# Editing a nanobody against a Eubacterium PqqD family protein

The target is a PqqD family protein from Eubacterium, possibly a single domain of it. Its binding site combines strands and their neighbouring loops with an adjoining helical surface.

Target sequence: MKIKEGFILRKVGGSNVIVPTGNETNEFNGMITTNDTGAFIFEKLQSGMNSDEIVKTITEEFEIDSETATKDVEKFIEKMKDANIFE

The binder is a 124-residue nanobody, numbered sequentially rather than by an antibody scheme.

Starting sequence: QVQLQESGGGLVQAGGSLKLSCTASGLTVSTSDMGWFRQIARKKREFVASIVRKGGLINYLDSVKGRFIISRDDAKNTLYLQMNSLKPEDTAVYYCAADNDPLGITIWGKMKYWGQGTQVTVSS

Folding the sequences together gives this model.
Amino acid sequence: MKIKEGFILRKVGGSNVIVPTGNETNEFNGMITTNDTGAFIFEKLQSGMNSDEIVKTITEEFEIDSETATKDVEKFIEKMKDANIFE
Amino acid sequence: QVQLQESGGGLVQAGGSLKLSCTASGLTVSTSDMGWFRQIARKKREFVASIVRKGGLINYLDSVKGRFIISRDDAKNTLYLQMNSLKPEDTAVYYCAADNDPLGITIWGKMKYWGQGTQVTVSS
Repeated sequence: MKIKEGFILRKVGGSNVIVPTGNETNEFNGMITTNDTGAFIFEKLQSGMNSDEIVKTITEEFEIDSETATKDVEKFIEKMKDANIFE
Repeated sequence: QVQLQESGGGLVQAGGSLKLSCTASGLTVSTSDMGWFRQIARKKREFVASIVRKGGLINYLDSVKGRFIISRDDAKNTLYLQMNSLKPEDTAVYYCAADNDPLGITIWGKMKYWGQGTQVTVSS
């Protein structure tokens, strides 16, 4: 599952903002805001990692258990599907 | 149980001002992403203004930029929309909306909590 090319992550004033660019610039309703964990997940998805790889990376880099990381990644992916940012 | 209650709507002449309030219960305004939306009769609900929980990032619909000001009062647990230089095309039901997802993820086209709405009518 791959994020569309037209979405970028920006950090603005302590907030993480995923915005459409180019051909994905349409209604403001395409904007997504997220915390640092969500931003991390987005970057890994954009780099081509699958959910299992992302969960593993989270458990190696942070002090959270596999069950919690799995739920966070699954929730993030569900939200991104709702936002129609996957190819 | 989350509740959002809008107030401050009414009838105003073109060029006038109104200030909308949205008081929250069951949800803390300072730790939630908050926004104002409006629905013109028989049209899809449209985004008006947003304020992100941390950092306070603010965005506006282009047609209201410079005329509308979103703000919040953490002590009163209340979101505001100051509407200046009102035009007849601003006539709509205005809704307060909120999302408090634990990951801080907000899809501004798909907010989780909504108020009942308050009517704003701008006459020429």

All structures and binding effects here are a model's informed guesses, and none is measured. Each round edits the reference, the best design so far, and edits carry forward only when they improve on it. Edited residues always belong to the binder, mostly to its recognition loops CDR2 and CDR3.

## Alanine in place of Ser50

Q: Would the variant with alanine in place of Ser50 bind the target better or worse than the reference?

A: Neither; predicted binding is about the same. This CDR2 serine only grazes target Met31, and alanine makes no lasting contact, so the hydroxyl seems to contribute little. The reference stands.

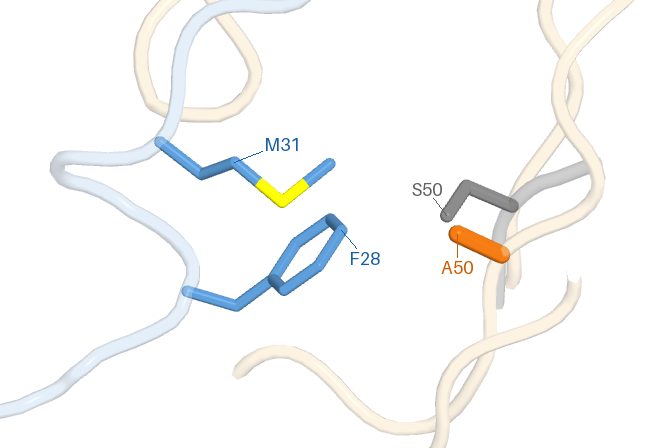
Alanine in place of Ser50 near target Phe28 and Met31, with the old side chain gray, the new one orange and target residues blue. Dashes in these pictures mark polar contacts in a single prediction; the text follows the consensus of the predictions, so the two can differ.

## Proline in place of Leu57, threonine in place of Ile107

Q: Would proline in place of Leu57, with threonine in place of Ile107, bind less well?

A: Yes, less well in the prediction, and both are dropped. In CDR2, proline retains target Val12 and adds Ser15. In CDR3, threonine retains target Ala83 but trades Lys79 for Ile32. Binder Asp99 gains a salt bridge to target Lys79, yet that does not compensate. A polar threonine may suit these greasy neighbours poorly, though proline could be responsible.

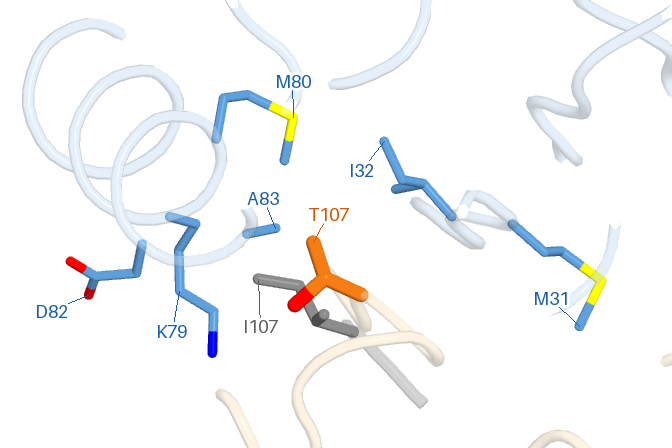
Threonine in place of Ile107 near target Ile32, Lys79 and Ala83.

## Lysine in place of Ile105

Q: Could you tell me whether lysine in place of Ile105 improves affinity?

A: No, predicted affinity drops sharply. The CDR3 isoleucine rests against target Phe76 and Lys79; with lysine, the model cannot place the binder reliably. A positive charge probably fits badly between an aromatic ring and another lysine. Isoleucine stays.

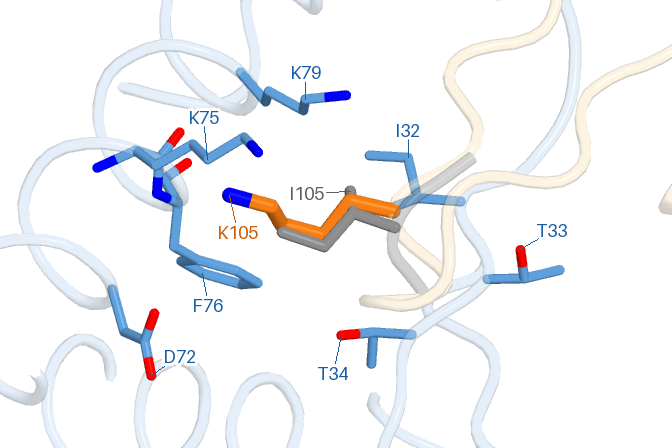
Lysine in place of Ile105 near target Phe76 and Lys79.

## Leucine in place of Thr106

Q: Does leucine in place of Thr106 enhance affinity over the reference?

A: No, predicted affinity is greatly diminished. Thr106 in CDR3 pairs backbone to backbone with target Thr33, while the leucine variant has no dependable docking arrangement. Threonine branches at its beta carbon, which favors an extended backbone, so it may support that pairing. It stays.

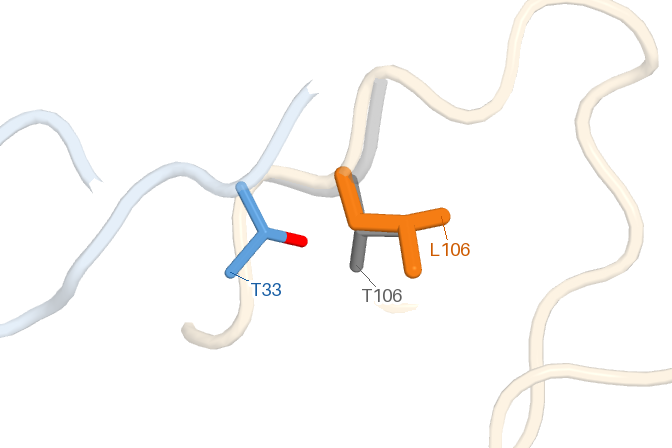
Leucine in place of Thr106 near target Thr33.

## Glutamate in place of Trp108

Q: What is the call on glutamate in place of Trp108: keep, cut or indifferent?

A: Cut; modelled binding is far worse. This CDR3 tryptophan lies across target Met31, Ile32 and Thr33, hydrogen bonding to Thr33 and pairing backbones with Met31. Glutamate leaves no convincing complex, presumably because a small charged group cannot replace the broad ring.

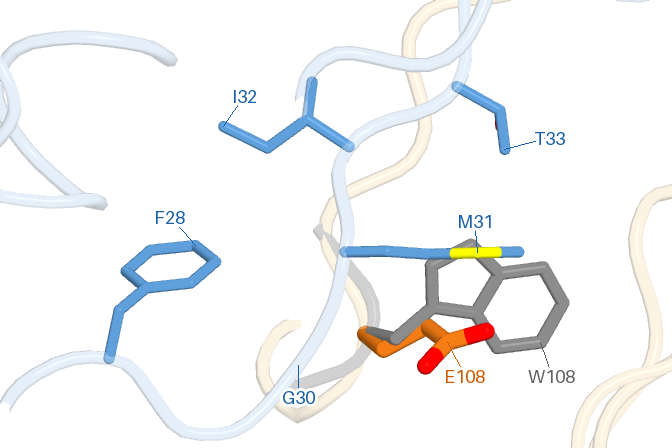
Glutamate in place of Trp108 near target Met31, Ile32 and Thr33.

## Asparagine in place of both Ile105 and Thr106

Q: Would asparagine in place of both Ile105 and Thr106 bind better or worse?

A: Far worse, the model predicts, so neither is kept. The original pair packs against target Phe76 and Lys79 and bonds to Thr33's backbone; the variant finds no reliable placement. Lost hydrophobic packing, weaker strand preference or both could explain it.

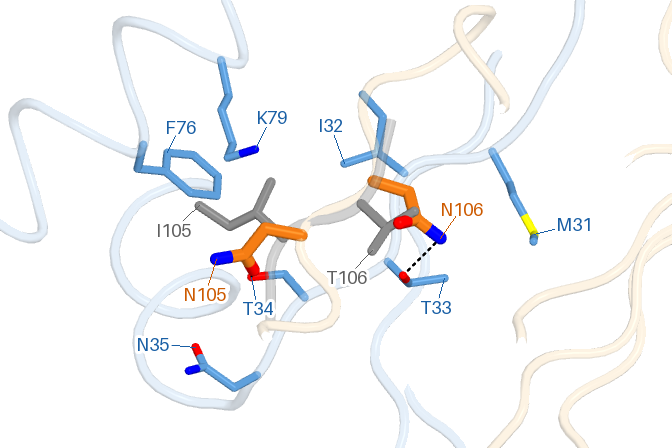
Asparagine in place of Ile105 and Thr106 near target Thr33, Phe76 and Lys79.

## Valine in place of Thr106, proline in place of Trp108

Q: Would valine in place of Thr106, with proline in place of Trp108, bind less well?

A: Yes, much less well by prediction, and both are discarded. The original residues pair with the backbone of target Thr33 and Met31, but the variant cannot be docked with confidence. Proline lacks both the aromatic ring and a backbone hydrogen to donate, making it the likelier culprit, although valine is not tested alone.

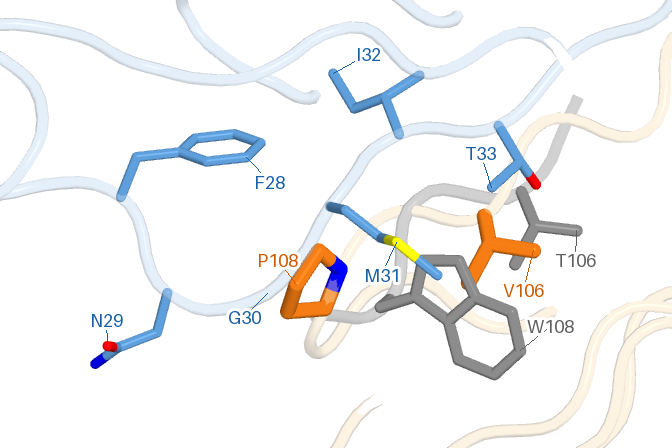
Valine in place of Thr106 and proline in place of Trp108 near target Met31, Ile32 and Thr33.

## Threonine in place of Gly55, valine in place of Ile105

Q: Could you say whether threonine in place of Gly55, with valine in place of Ile105, improves affinity?

A: Yes, predicted affinity improves. Gly55 in CDR2 only brushes target Gly13, whereas threonine hydrogen bonds to target Ser15. Valine preserves the nonpolar packing on target Phe76 and Lys79. The new bond is a plausible cause, but the edits are not separated. Both enter the reference.

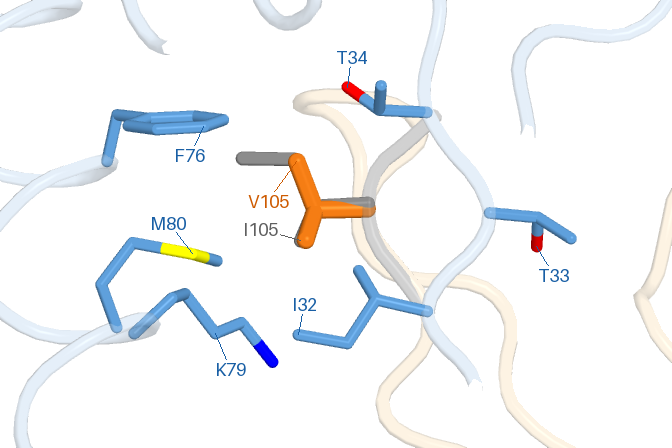
Valine in place of Ile105 near target Phe76 and Lys79.

## Glutamate in place of Asp101, leucine in place of Ile107

Q: Does glutamate in place of Asp101, with leucine in place of Ile107, enhance affinity?

A: No, predicted affinity is comparable. Asp101 in CDR3 forms salt bridges with target Lys75 and Lys79; glutamate keeps only Lys75. Leucine retains target Ala83 and exchanges Lys79 for Ile32 and Asp82. Binder Leu103 gains contacts, while binder Lys110 loses its bond to target Asp82. Gains and losses may cancel, and neither edit is adopted.

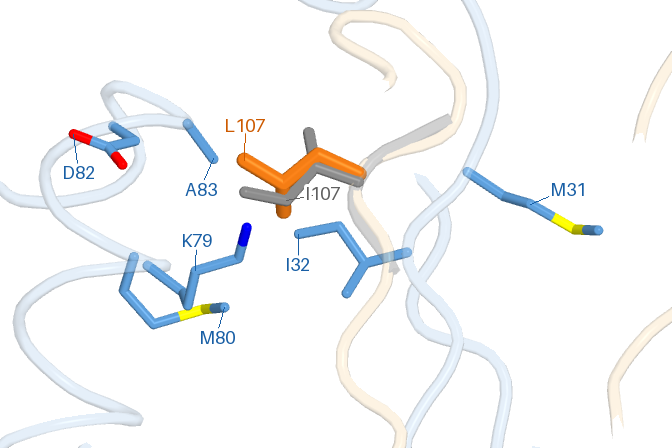
Leucine in place of Ile107 near target Ile32, Lys79, Asp82 and Ala83.

## Alanine in place of Ser32, glycine in place of Lys54

Q: Keep, cut or indifferent on alanine in place of Ser32 with glycine in place of Lys54?

A: Indifferent; computed binding is flat. Neither position, in CDR1 and CDR2 respectively, holds a steady target contact in the reference or the variant, which probably explains the tolerance. Binder Thr55 newly touches target Gly14, but the reference stands.

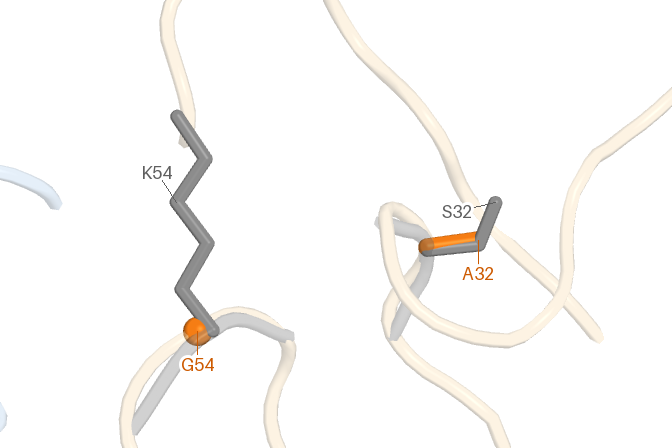
Alanine in place of Ser32 and glycine in place of Lys54, with no target residue close enough to draw.

## Serine in place of Pro102, isoleucine in place of Leu103

Q: Would serine in place of Pro102, with isoleucine in place of Leu103, bind better or worse?

A: Neither; the prediction is about the same. In CDR3, serine skims target Lys75 as proline does. Isoleucine loses target Asp72 but keeps leucine's packing on Lys75 and Phe76 and its backbone bond to Asn35, which apparently suffices. Neither edit carries forward.

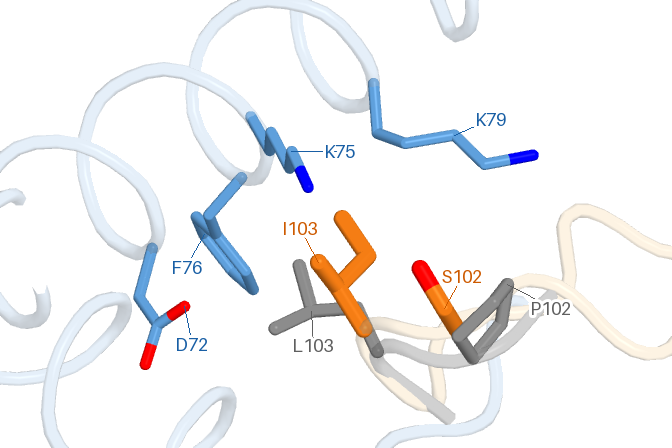
Serine in place of Pro102 and isoleucine in place of Leu103 near target Asp72, Lys75 and Phe76.

## Glycine in place of Ser50, isoleucine in place of Thr106

Q: Would glycine in place of Ser50, with isoleucine in place of Thr106, bind less well?

A: Yes, predicted binding weakens, and both are dropped. Glycine gives up a faint contact with target Met31. Isoleucine, beta-branched like threonine, preserves the backbone pairing with target Thr33, and some packing appears elsewhere. These contacts do not explain the decline; the missing threonine hydroxyl or glycine's flexibility might.

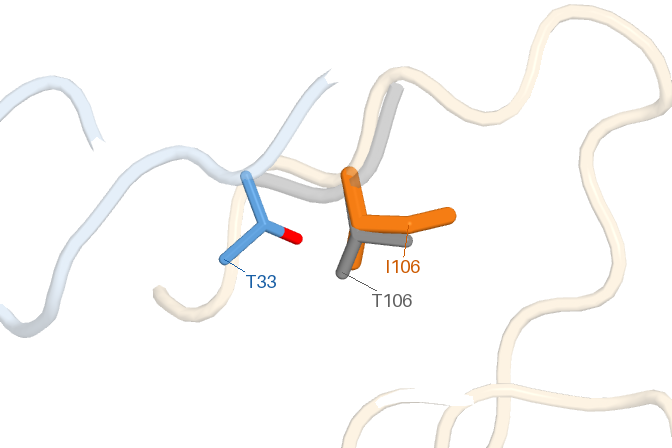
Isoleucine in place of Thr106 near target Thr33.

## Glutamate in place of Pro102

Q: Could you tell me whether glutamate in place of Pro102 improves affinity?

A: No, predicted affinity is steady. Glutamate, like proline, makes only glancing contact with target Lys75. Opposite charges nearby do not guarantee a salt bridge, and none appears. Proline stays.

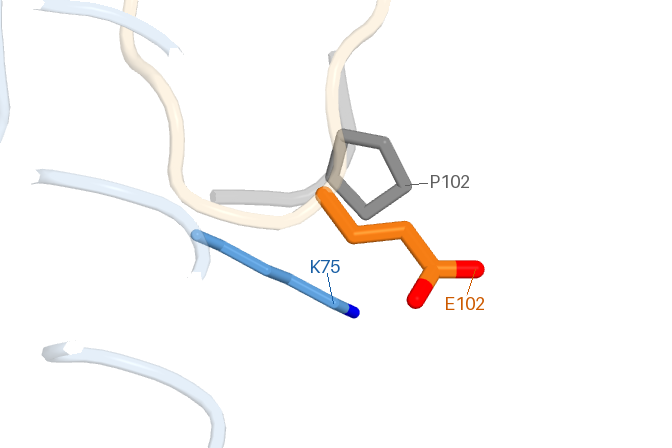
Glutamate in place of Pro102 near target Lys75.

## Serine in place of Gly104, methionine in place of Trp108

Q: Does serine in place of Gly104, with methionine in place of Trp108, enhance affinity?

A: No, modelled affinity is much diminished, and both are discarded. Gly104 in CDR3 lightly touches target Thr33 through Asn35, while serine adds backbone bonds to Thr34 and Asn35. Methionine holds target Met31 but loses tryptophan's contacts with Ile32 and Thr33. Binder Phe47, in the framework, also leaves target Phe28. Losing the ring is a likely cost, though serine may contribute.

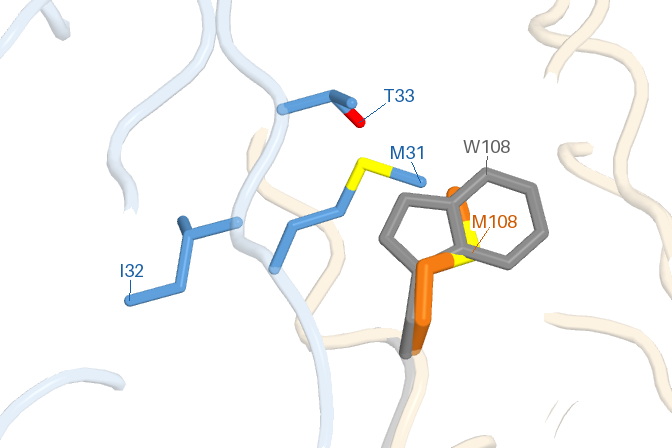
Methionine in place of Trp108 near target Met31, Ile32 and Thr33.

## Histidine in place of Leu103, glutamine in place of Gly104

Q: What is the call on histidine in place of Leu103 with glutamine in place of Gly104?

A: Indifferent; predicted binding is flat. Histidine keeps target Lys75 but loses Asp72, Phe76 and the backbone bond to Asn35. Glutamine packs against target Asn35 and pairs with its backbone, perhaps making up the loss. The reference is unchanged.

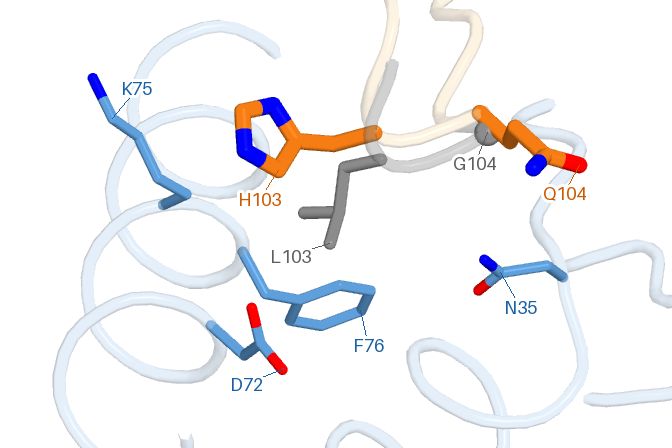
Histidine in place of Leu103 and glutamine in place of Gly104 near target Asn35, Lys75 and Phe76.

## Leucine in place of Gly104

Q: Would leucine in place of Gly104 bind better or worse than the reference?

A: Far worse, by prediction. Leucine turns glycine's light touch into packing on target Asn35, so lost contacts are not the explanation. Size alone seems insufficient too, since glutamine is tolerated alongside histidine. A branched, greasy side chain may suit this polar spot poorly. Glycine stays.

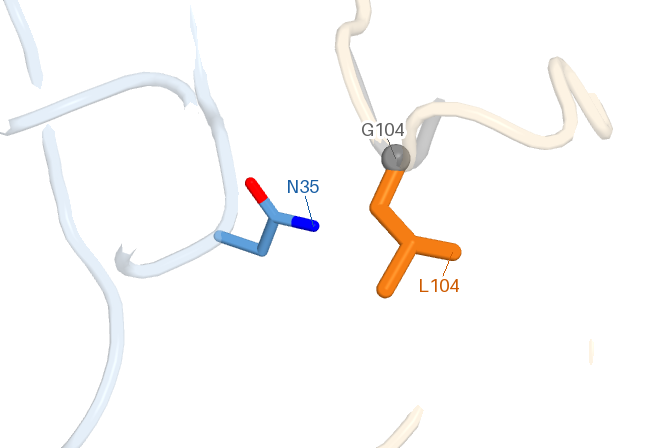
Leucine in place of Gly104 near target Asn35.

## Proline in place of Asn59, leucine in place of Ile107

Q: Would proline in place of Asn59, with leucine in place of Ile107, bind less well?

A: No, it is expected to bind better. In CDR2, proline packs against target Phe28 and Met31, nonpolar residues that asparagine hardly reaches. Leucine retains target Lys79 and Ala83 and adds Ile32 and Asp82, although binder Lys110 loses its bond to Asp82. Broader packing may explain the gain, but leucine brings none when paired with Glu101, and neither edit is isolated. Both join the reference.

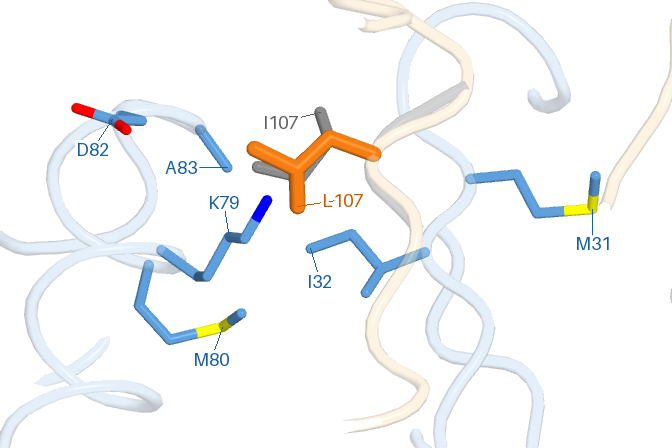
Leucine in place of Ile107 near target Ile32, Lys79, Asp82 and Ala83.

## Tyrosine in place of Asp101

Q: Could you say whether tyrosine in place of Asp101 improves affinity?

A: Yes, predicted affinity improves, and tyrosine is kept. Aspartate forms a salt bridge with target Lys79. Tyrosine instead packs against Lys75 and Lys79 and hydrogen bonds to Lys75's backbone. Binder Leu103 leaves Lys75, gaining backbone bonds with target Thr34 and Asn35 and packing on Thr37. Covering the lysines' hydrocarbon stems seems worth more here than pairing with their charge.

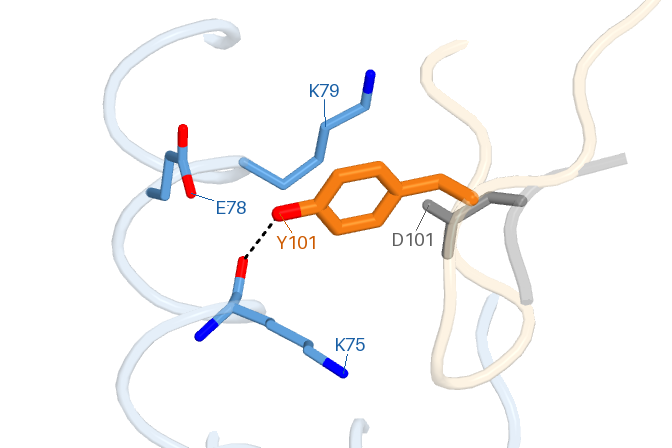
Tyrosine in place of Asp101 near target Lys75, Glu78 and Lys79.

## The final design and what the target wants

The best design carries Thr55, Pro59, Tyr101, Val105 and Leu107, and is predicted to bind far better than the start, with a confidently modelled interface.

Final sequence: QVQLQESGGGLVQAGGSLKLSCTASGLTVSTSDMGWFRQIARKKREFVASIVRKTGLIPYLDSVKGRFIISRDDAKNTLYLQMNSLKPEDTAVYYCAADNYPLGVTLWGKMKYWGQGTQVTVSS

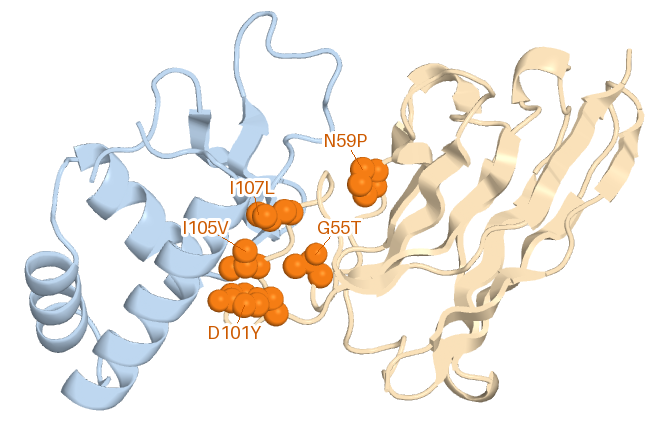
The final complex, with the target pale blue, the binder pale orange and side chains that differ from the start as orange spheres.

The predictions favor a CDR3 that pairs with the target's backbone at Met31, Thr33 and Asn35 while packing against the adjoining helix. On the binder, that means threonine at 106, tryptophan at 108 and a branched hydrophobic residue at 105, facing target Phe76 and Lys79. They also favor leucine or isoleucine at 107 near target Ala83, and tyrosine at 101 across target Lys75 and Lys79.

In CDR2, Thr55 offers a hydrogen bond to target Ser15, and Leu57 covers target Val12. Pro59's role is less certain, as its packing is not evident in the final complex. Binder positions 32, 54 and 102 appear forgiving, and 103 moderately so. The predictions argue against charged or polar residues at 105, leucine at 104 or 106, and giving up the tryptophan at 108.